# Reading an antibody interface with a Streptomyces immunity protein

The starting design is an antibody Fv that lies across the strands and neighbouring loops of its target, an immunity 53 family protein from Streptomyces. Every structure and binding effect here is computed, not measured.

Target: MISNLKVLQQWYTAACDGDWEHSYGIRIETTDNPGWILSVDLARTTLCGRTCETEDQSADGSWISVKSDGIEFVAACDAGSLDRAIGCFNEFAASEPE

Starting design: VH: QVQLVQSGAEVKKPGASVKVSCKASGYISKFSFMHWVRQAPGQGLEWMGIIITGVDLEKYNEKFKGKATMTSDTSASTAYMELSSLRSDDTAVYYCARNKHGEYSFAYWGQGTTVTVSS VL: DIVMTQSPSTLSASVGDRVTITCKASQSISNKVAWYQQKPGKAPKLLISDASKLASGVPSRFSGSGSGTEFTLTISSLQPDDFATYFCQQYFNLTSTFGQGTKLEIK

Computed backbone of the complex, before any changes:
């Protein structure tokens, strides 16, 4: 089974074209609540323009909230849910129109 | 020490909108959580929603979706809540609140902003 | 939505009394409950977090207990400053709800 982190790395590698990675990227940062923010720049990638409304995946006392405005994907989560938040981006990125 | 200072009281007519501000002072992290809480006259506390400042990721209580819009301005250390299409039953005190670092409970509260909607 | 049902709605007591306020959740929420005190015209003040952790500067006569679905706030010896309205709050997930409040009045 391939890990969420490895899938994220593969997406990042595919996004790098010698130019994109100089202005754009991925950020993983902490919050004071506590928790994590995963931010992924979508501009000039195949995901540019792909939106999603704010989505709550909270369960069993953990929580994740995600959104995309077509330019940036953002996932916020509790301190124990970073791997799941990366998984949310991977699903978002793997979704394809028929 | 974090302090939350809200904008002053507002009197509005039905159909108008209002934007309440909440300025944080003291040390504020790049990404922080701000909650909004409503209290109608003589009533209890009602959680309206949360915004994660810096990324403007919002989650609303379903009751307030379409009524409330939360935003932030990180350069001014200020969160905002706008109420649209005001009705008389929107008359309430509106609080901003935030957690203490490392906790989810609301350790810091603004002083409250009274919004009165009357003809 | 997780409903927090608080009882009693009004409680009359005298200085020195031991009082207990109860909050019941509509589902198990672990220990994710806070308690607040509110006086007229003032913002709520945090008393207890995570069901039993006393907030900084709160007198030790306040205590909280419970887990799962039933939680209590206890004031061991009521003082004049303690007459106020008390609210429980759950924060089990990203969203939150408050109990309807308990008004503690002087007898």
């Amino acid at each position: 089974m391939i890990s969420n982190l490895k899938v994220l790395q593969q997406w990042y590698t595919a996004a790098c074209d010698g130019d994109w990675e100089h202005s754009y990227g991925i950020r993983i940062e902490t919050t004071d609540n506590p928790g994590w923010i995963l931010s992924v720049d979508l501009a000039r990638t195949t995901l540019c323009g792909r939106t999603c409304e704010t989505e709550d995946q909270s369960a069993d006392g953990s929580w994740i909230s995600v959104k995309s405005d077509g330019i940036e994907f953002v996932a916020a989560c509790d301190a124990g849910s970073l791997d799941r938040a990366i998984g949310c981006f991977n699903e978002f990125a793997a979704s394809e129109p028929e | 020490q974090v302090q939350l200072v809200q904008s002053g009281a507002e009197v509005k007519k039905p159909g108008a909108s209002v934007k309440v501000s909440c300025k944080a002072s003291g040390y504020i992290s790049k990404f922080s959580f701000m909650h909004w809480v409503r209290q109608a006259p003589g009533q209890g506390l009602e959680w309206m929603g949360i915004i994660i400042t810096g990324v403007d990721l919002e989650k609303y209580n379903e009751k307030f979706k379409g009524k409330a819009t939360m935003t932030s301005d990180t350069s001014a250390s200020t969160a905002y809540m706008e109420l649209s299409s005001l009705r008389s039953d929107d008359t309430a005190v509106y609080y901003c609140a935030r957690n203490k670092h490392g906790e989810y409970s609301f350790a810091y509260w603004g002083q409250g902003t009274t919004v009165t909607v009357s003809s | 939505d997780i409903v927090m049902t608080q009882s009693p709605s009004t409680l009359s007591a005298s200085v020195g009394d031991r009082v207990t306020i109860t909050c019941k959740a509509s589902q198990s929420i672990s220990n994710k409950v806070a308690w607040y005190q509110q006086k007229p015209g003032k913002a709520p003040k945090l008393l207890i977090s995570d069901a039993s952790k006393l907030a900084s500067g709160v007198p030790s006569r306040f205590s909280g207990s419970g887990s799962g679905t039933e939680f209590t706030l206890t004031i061991s010896s009521l003082q004049p400053d303690d007459f106020a309205t008390y609210f429980c709050q759950q924060y089990f997930n990203l969203t939150s709800t408050f109990g309807q409040g308990t008004k503690l009045e002087i007898k």

Numbering runs sequentially along each chain, with H: and L: marking heavy and light residues and target residues left unprefixed. CDR-H3 meets the loop at D32 and N33, while CDR-H1 and CDR-H2 cover strand residues including T31, I37, K67 and V74. CDR-L3 rests on D60, G61 and W63. Each design is compared with the baseline, the best so far.

## 1. H:S29M/H:V55E

Is H:S29M/H:V55E at least as good as the baseline? No, it is predicted to fall short. H:S29 hydrogen-bonds to D32 and H:V55 rests on I37 and V74, but the edited antibody cannot be placed reliably. A carboxylate may suit that nonpolar patch poorly, though either edit could be responsible.

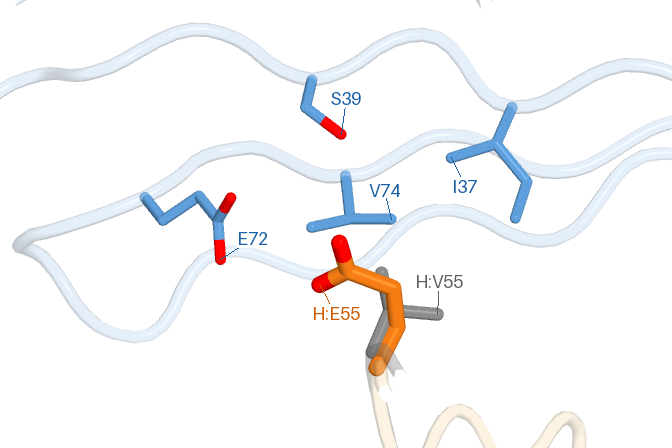
H:V55E near I37 and V74, with the old side chain gray, the new one orange and target residues blue. The close-ups each come from a single predicted structure, whose polar contacts are dashed; the discussion ignores those that don't recur across predictions.

## 2. H:S29G

How would binding shift with H:S29G? It is expected to hold steady, and the baseline stays. Glycine hydrogen-bonds to D32 through its backbone, and H:L57 gains contact with A76. The serine side chain appears dispensable.

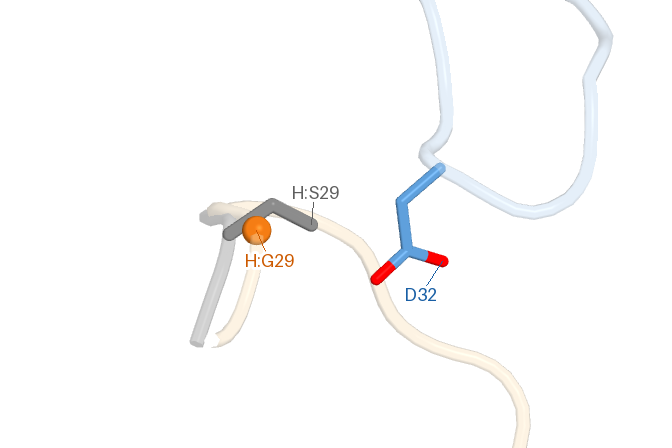
H:S29G beside D32.

## 3. H:V55F/L:F92N

Does H:V55F/L:F92N sacrifice binding strength? Yes, the predicted loss is large. No dependable arrangement emerges. Phenylalanine may crowd I37 and V74 where valine fits, while asparagine removes the ring lying against D60 and G61; the effects cannot be separated.

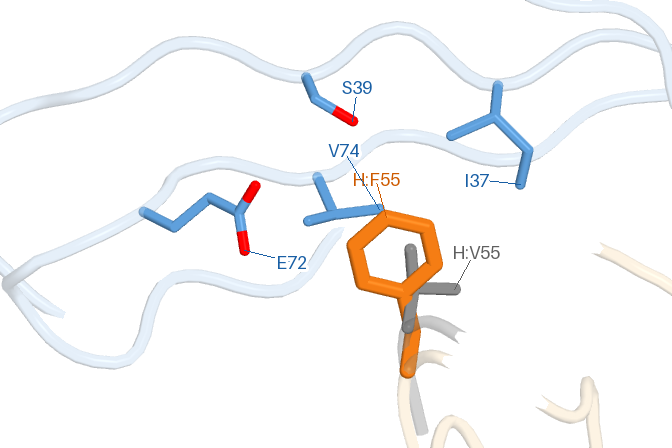
H:V55F near I37 and V74.

## 4. H:N99Y

Is H:N99Y a worse binder than the baseline? Yes, it is computed to be worse. H:N99 hydrogen-bonds to N33 and the D32 backbone. With tyrosine the docking is uncertain, perhaps because the ring is too bulky for this loop.

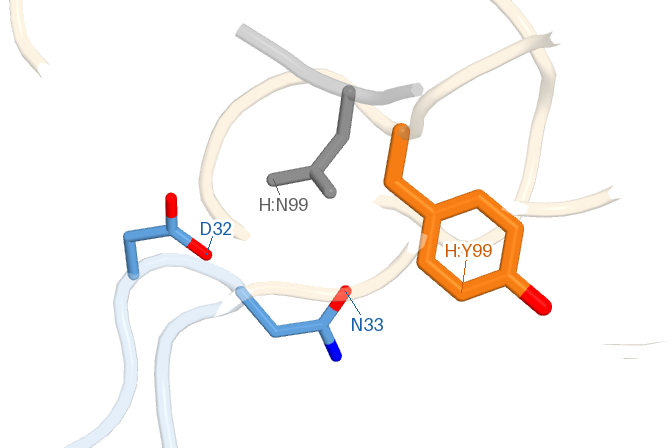
H:N99Y beside D32 and N33.

## 5. H:Y104L

Suppose we introduce H:Y104L: is binding predicted to drop? No, it stays level, and the baseline stands. Leucine keeps the contact with N33 but loses tyrosine's hydrogen bond to the P34 backbone, suggesting that bond contributes little.

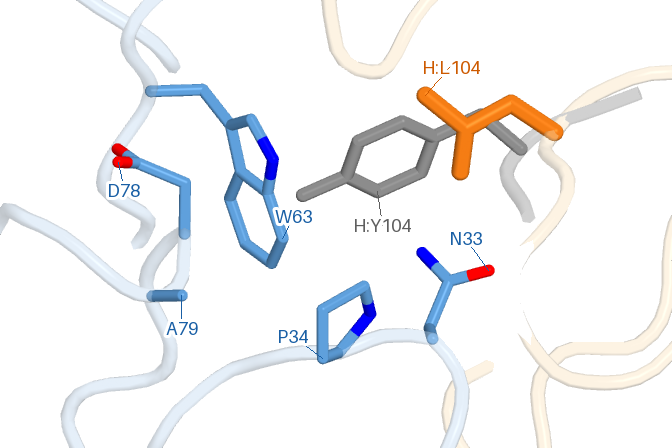
H:Y104L near N33 and P34.

## 6. L:L94G

Does L:L94G measure up to the baseline? Yes, it is predicted to match it, without replacing it. Leucine's contact with W63 mostly disappears, and H:S29 eases off D32. Meanwhile the L:N93 backbone gains a hydrogen bond to S58, which may compensate.

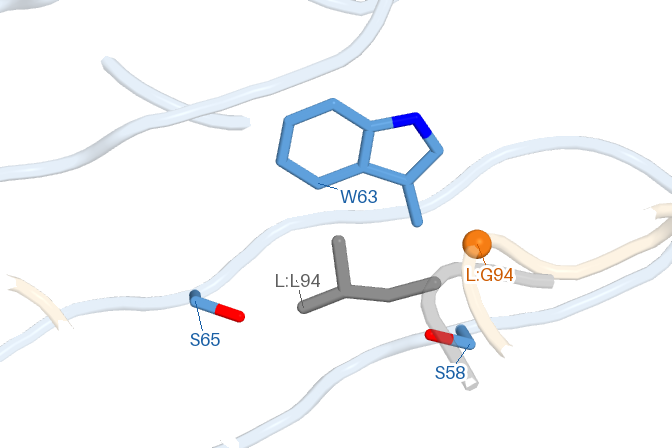
L:L94G near S58 and W63.

## 7. H:L57E/H:E58N

What happens to binding with H:L57E/H:E58N? It is expected to weaken sharply. In the baseline, H:L57 lies against S65 and K67, while H:E58 only grazes T54 and K67. The new design has no trustworthy placement. Lost leucine packing is a plausible cause, but neither edit is tested alone.

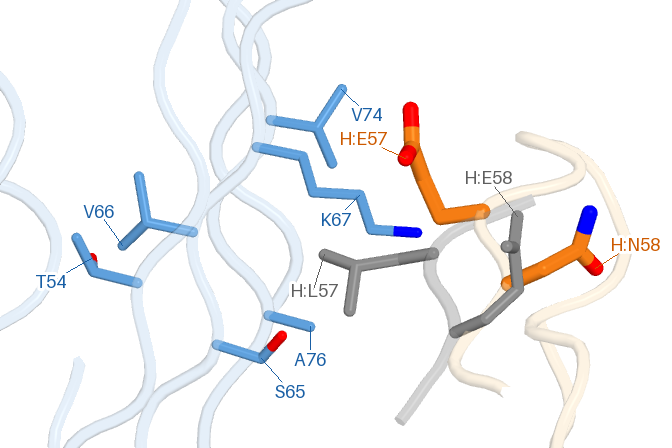
H:L57E/H:E58N near T54, S65 and K67.

## 8. H:I52M/L:F92P

Does H:I52M/L:F92P cost binding strength? Yes, a great deal in the prediction. H:I52 sits at the edge of I37, W63 and A76, and L:F92 covers D60 and G61; their replacements' contacts are unresolved. Methionine changes the side chain's shape, while proline removes an aromatic ring and constrains the backbone. Either might spoil the fit.

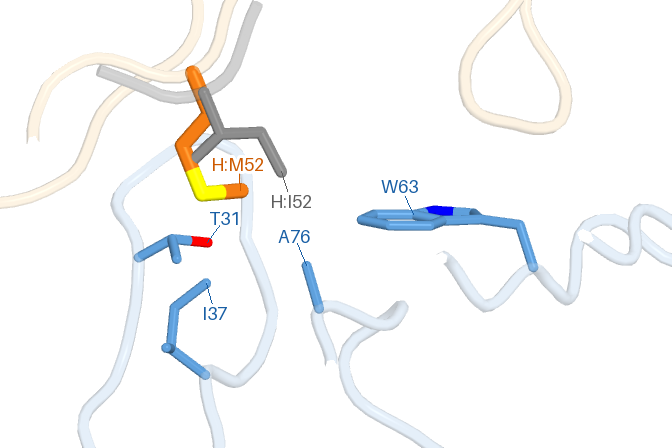
H:I52M near I37, W63 and A76.

## 9. H:N99Q/L:N93Y

Is H:N99Q/L:N93Y worse than the baseline? No, it is predicted to bind better and becomes the baseline. Where L:N93 hardly reaches the target, tyrosine lies against Q57, S58, G61 and W63 and hydrogen-bonds to the S58 backbone. H:Q99 bonds to N33 but gives up the D32 backbone. The broader tyrosine surface could explain the gain, though this pair alone cannot establish that.

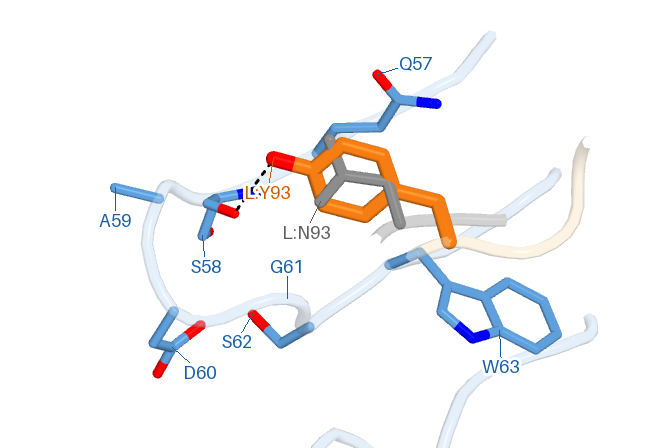
L:N93Y near Q57, S58, G61 and W63.

## 10. H:F31I/H:K59A

Assume we make H:F31I/H:K59A: is binding predicted to drop? Yes, steeply. In the baseline, H:F31 spans E29, T31 and I37, and H:K59 leans on E55. The edited design settles into no convincing position. Losing the flat ring, the positive charge or both may be responsible.

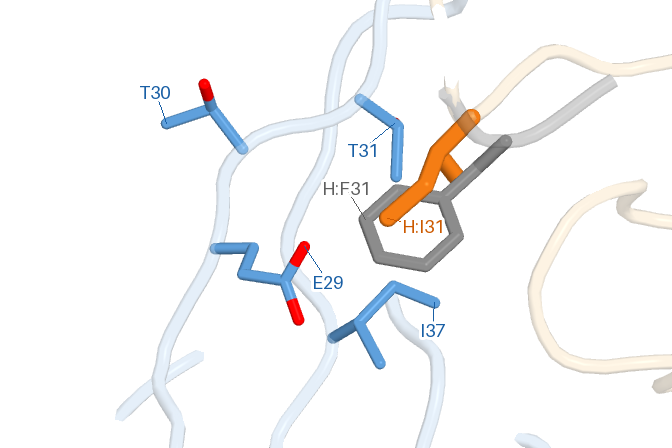
H:F31I near E29, T31 and I37.

## 11. H:K59N

Does H:K59N clear the bar set by the baseline? No, it is predicted to fall far short. Lysine reaches E55, whereas the asparagine design cannot be positioned with confidence. This single edit suggests that the acidic stretch around E55 favors a long, positive side chain, which also fits design 10.

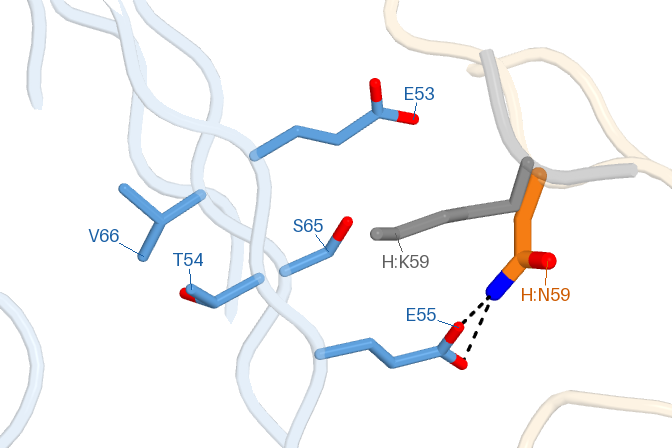
H:K59N near E53 and E55.

## 12. H:Y104E

How would binding respond to H:Y104E? It is expected to strengthen, and the edit joins the baseline. Tyrosine rests on N33 and P34, whereas glutamate merely brushes N33, so the contacts do not explain the gain. As with leucine earlier, the ring seems unnecessary.

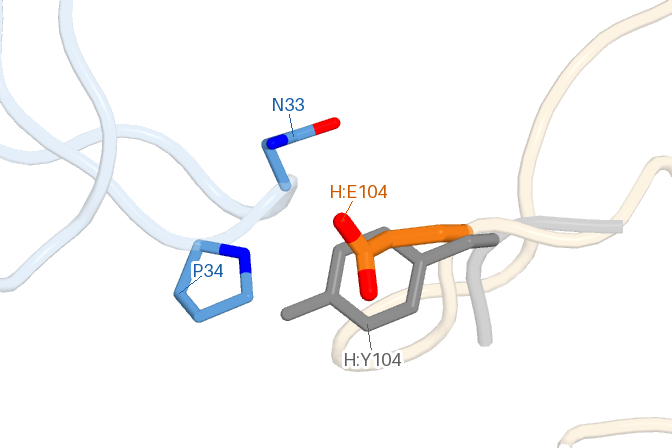
H:Y104E beside N33 and P34.

## 13. H:Q99N

Does H:Q99N, restoring the starting residue, give up strength? No, predicted strength improves, and this becomes the baseline. Glutamine's hydrogen bond to N33 gives way to asparagine's bond to the D32 backbone. The shorter amide apparently fits this loop better than glutamine or tyrosine, which also points to L:N93Y as the likely source of design 9's gain.

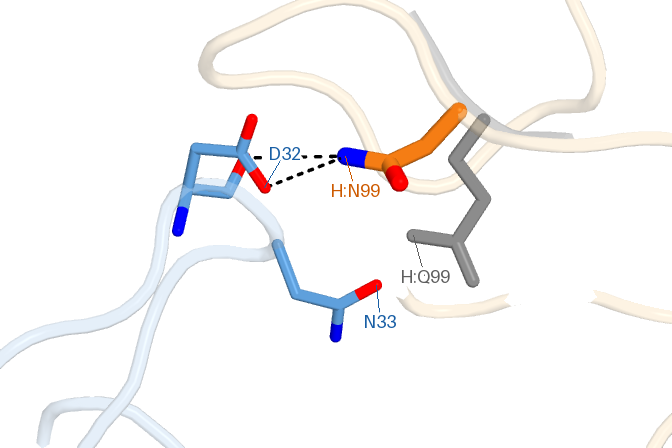
H:Q99N beside D32 and N33.

## 14. H:I52V

Is H:I52V a poorer binder than the baseline? Yes, it is computed to be far poorer. Isoleucine lightly touches I37 and A76; valine reaches only I37, while H:F33 gains contact with W63. Such small changes hardly explain the loss, though isoleucine may help support CDR-H2.

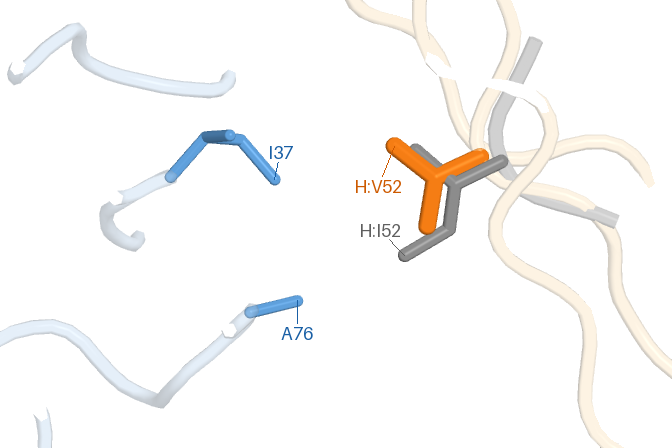
H:I52V near I37 and A76.

## 15. H:F33Y

With H:F33Y in place, is binding predicted to fall? Yes, it is. The ring still lies on T31 and N33 and even adds a hydrogen bond to T31. Stripping water from the hydroxyl may cost more than that bond returns.

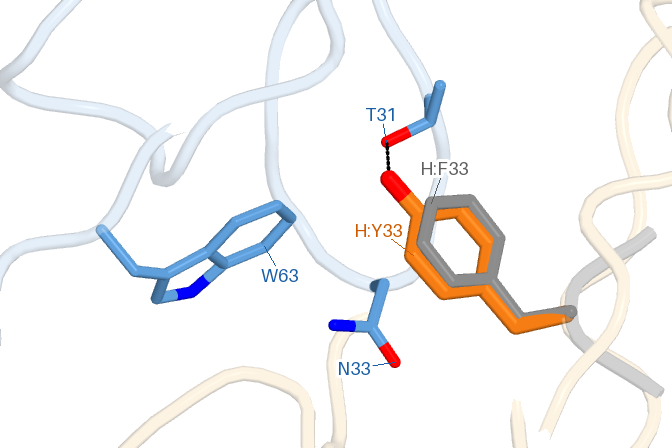
H:F33Y near T31, N33 and W63.

## 16. H:S105A

Is H:S105A at least the baseline's equal? Yes, it is predicted to match it, and the baseline stays. Neither residue makes lasting contact with the target, and H:L57 loses its contact with K67 at no evident cost.

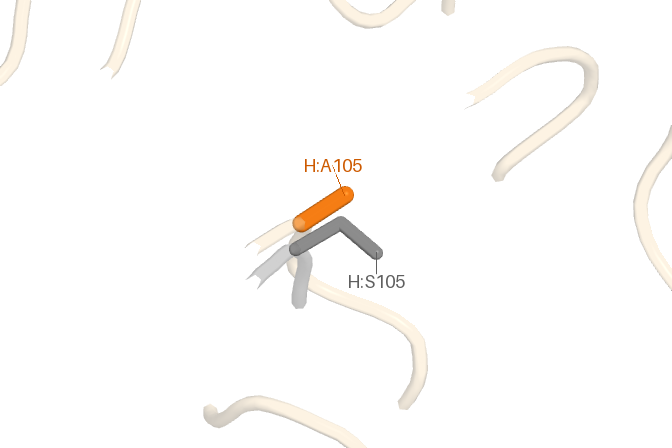
H:S105A, with no target residue close enough to draw.

## What the target favors

The best overall is design 13, which differs from the start by H:Y104E/L:N93Y. It is predicted to bind far better than the start, with moderate confidence in the modelled interface.

Final design: VH: QVQLVQSGAEVKKPGASVKVSCKASGYISKFSFMHWVRQAPGQGLEWMGIIITGVDLEKYNEKFKGKATMTSDTSASTAYMELSSLRSDDTAVYYCARNKHGEESFAYWGQGTTVTVSS VL: DIVMTQSPSTLSASVGDRVTITCKASQSISNKVAWYQQKPGKAPKLLISDASKLASGVPSRFSGSGSGTEFTLTISSLQPDDFATYFCQQYFYLTSTFGQGTKLEIK

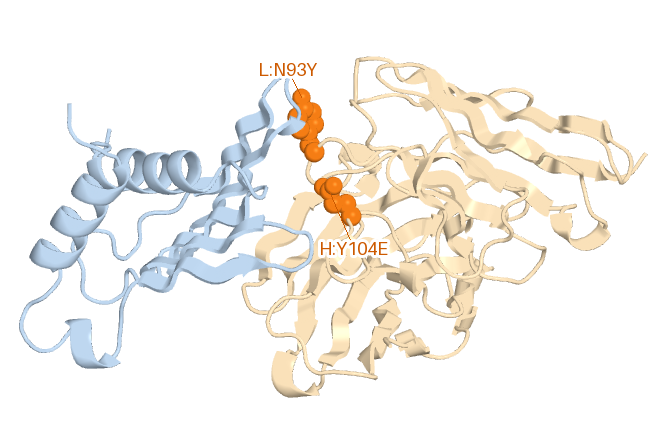
The final complex, with the target pale blue, the binder pale orange and side chains that differ from the start as orange spheres.

At the D32 loop, the predictions favor precise polar contacts: a short amide at H:N99, alongside a salt bridge from H:R98 and a backbone hydrogen bond from H:G102. Nearby, H:E104 fares better than tyrosine, for unclear reasons.

Across the strands, they favor nonpolar rings at H:F31 and H:F33 and branched aliphatic side chains at H:I52, H:V55 and H:L57. Complementary charges border this patch, pairing H:K59 with E55, H:K30 with E29 and H:E58 with K67. From Q57 to W63, they favor the aromatic pair L:F92 and L:Y93.

Single edits argue against shortening H:I52, hydroxylating H:F33, enlarging H:N99 or making H:K59 short and neutral. Paired edits argue, less certainly, against acids at H:V55 or H:L57, bulk at H:V55 and losing the ring of H:F31 or L:F92.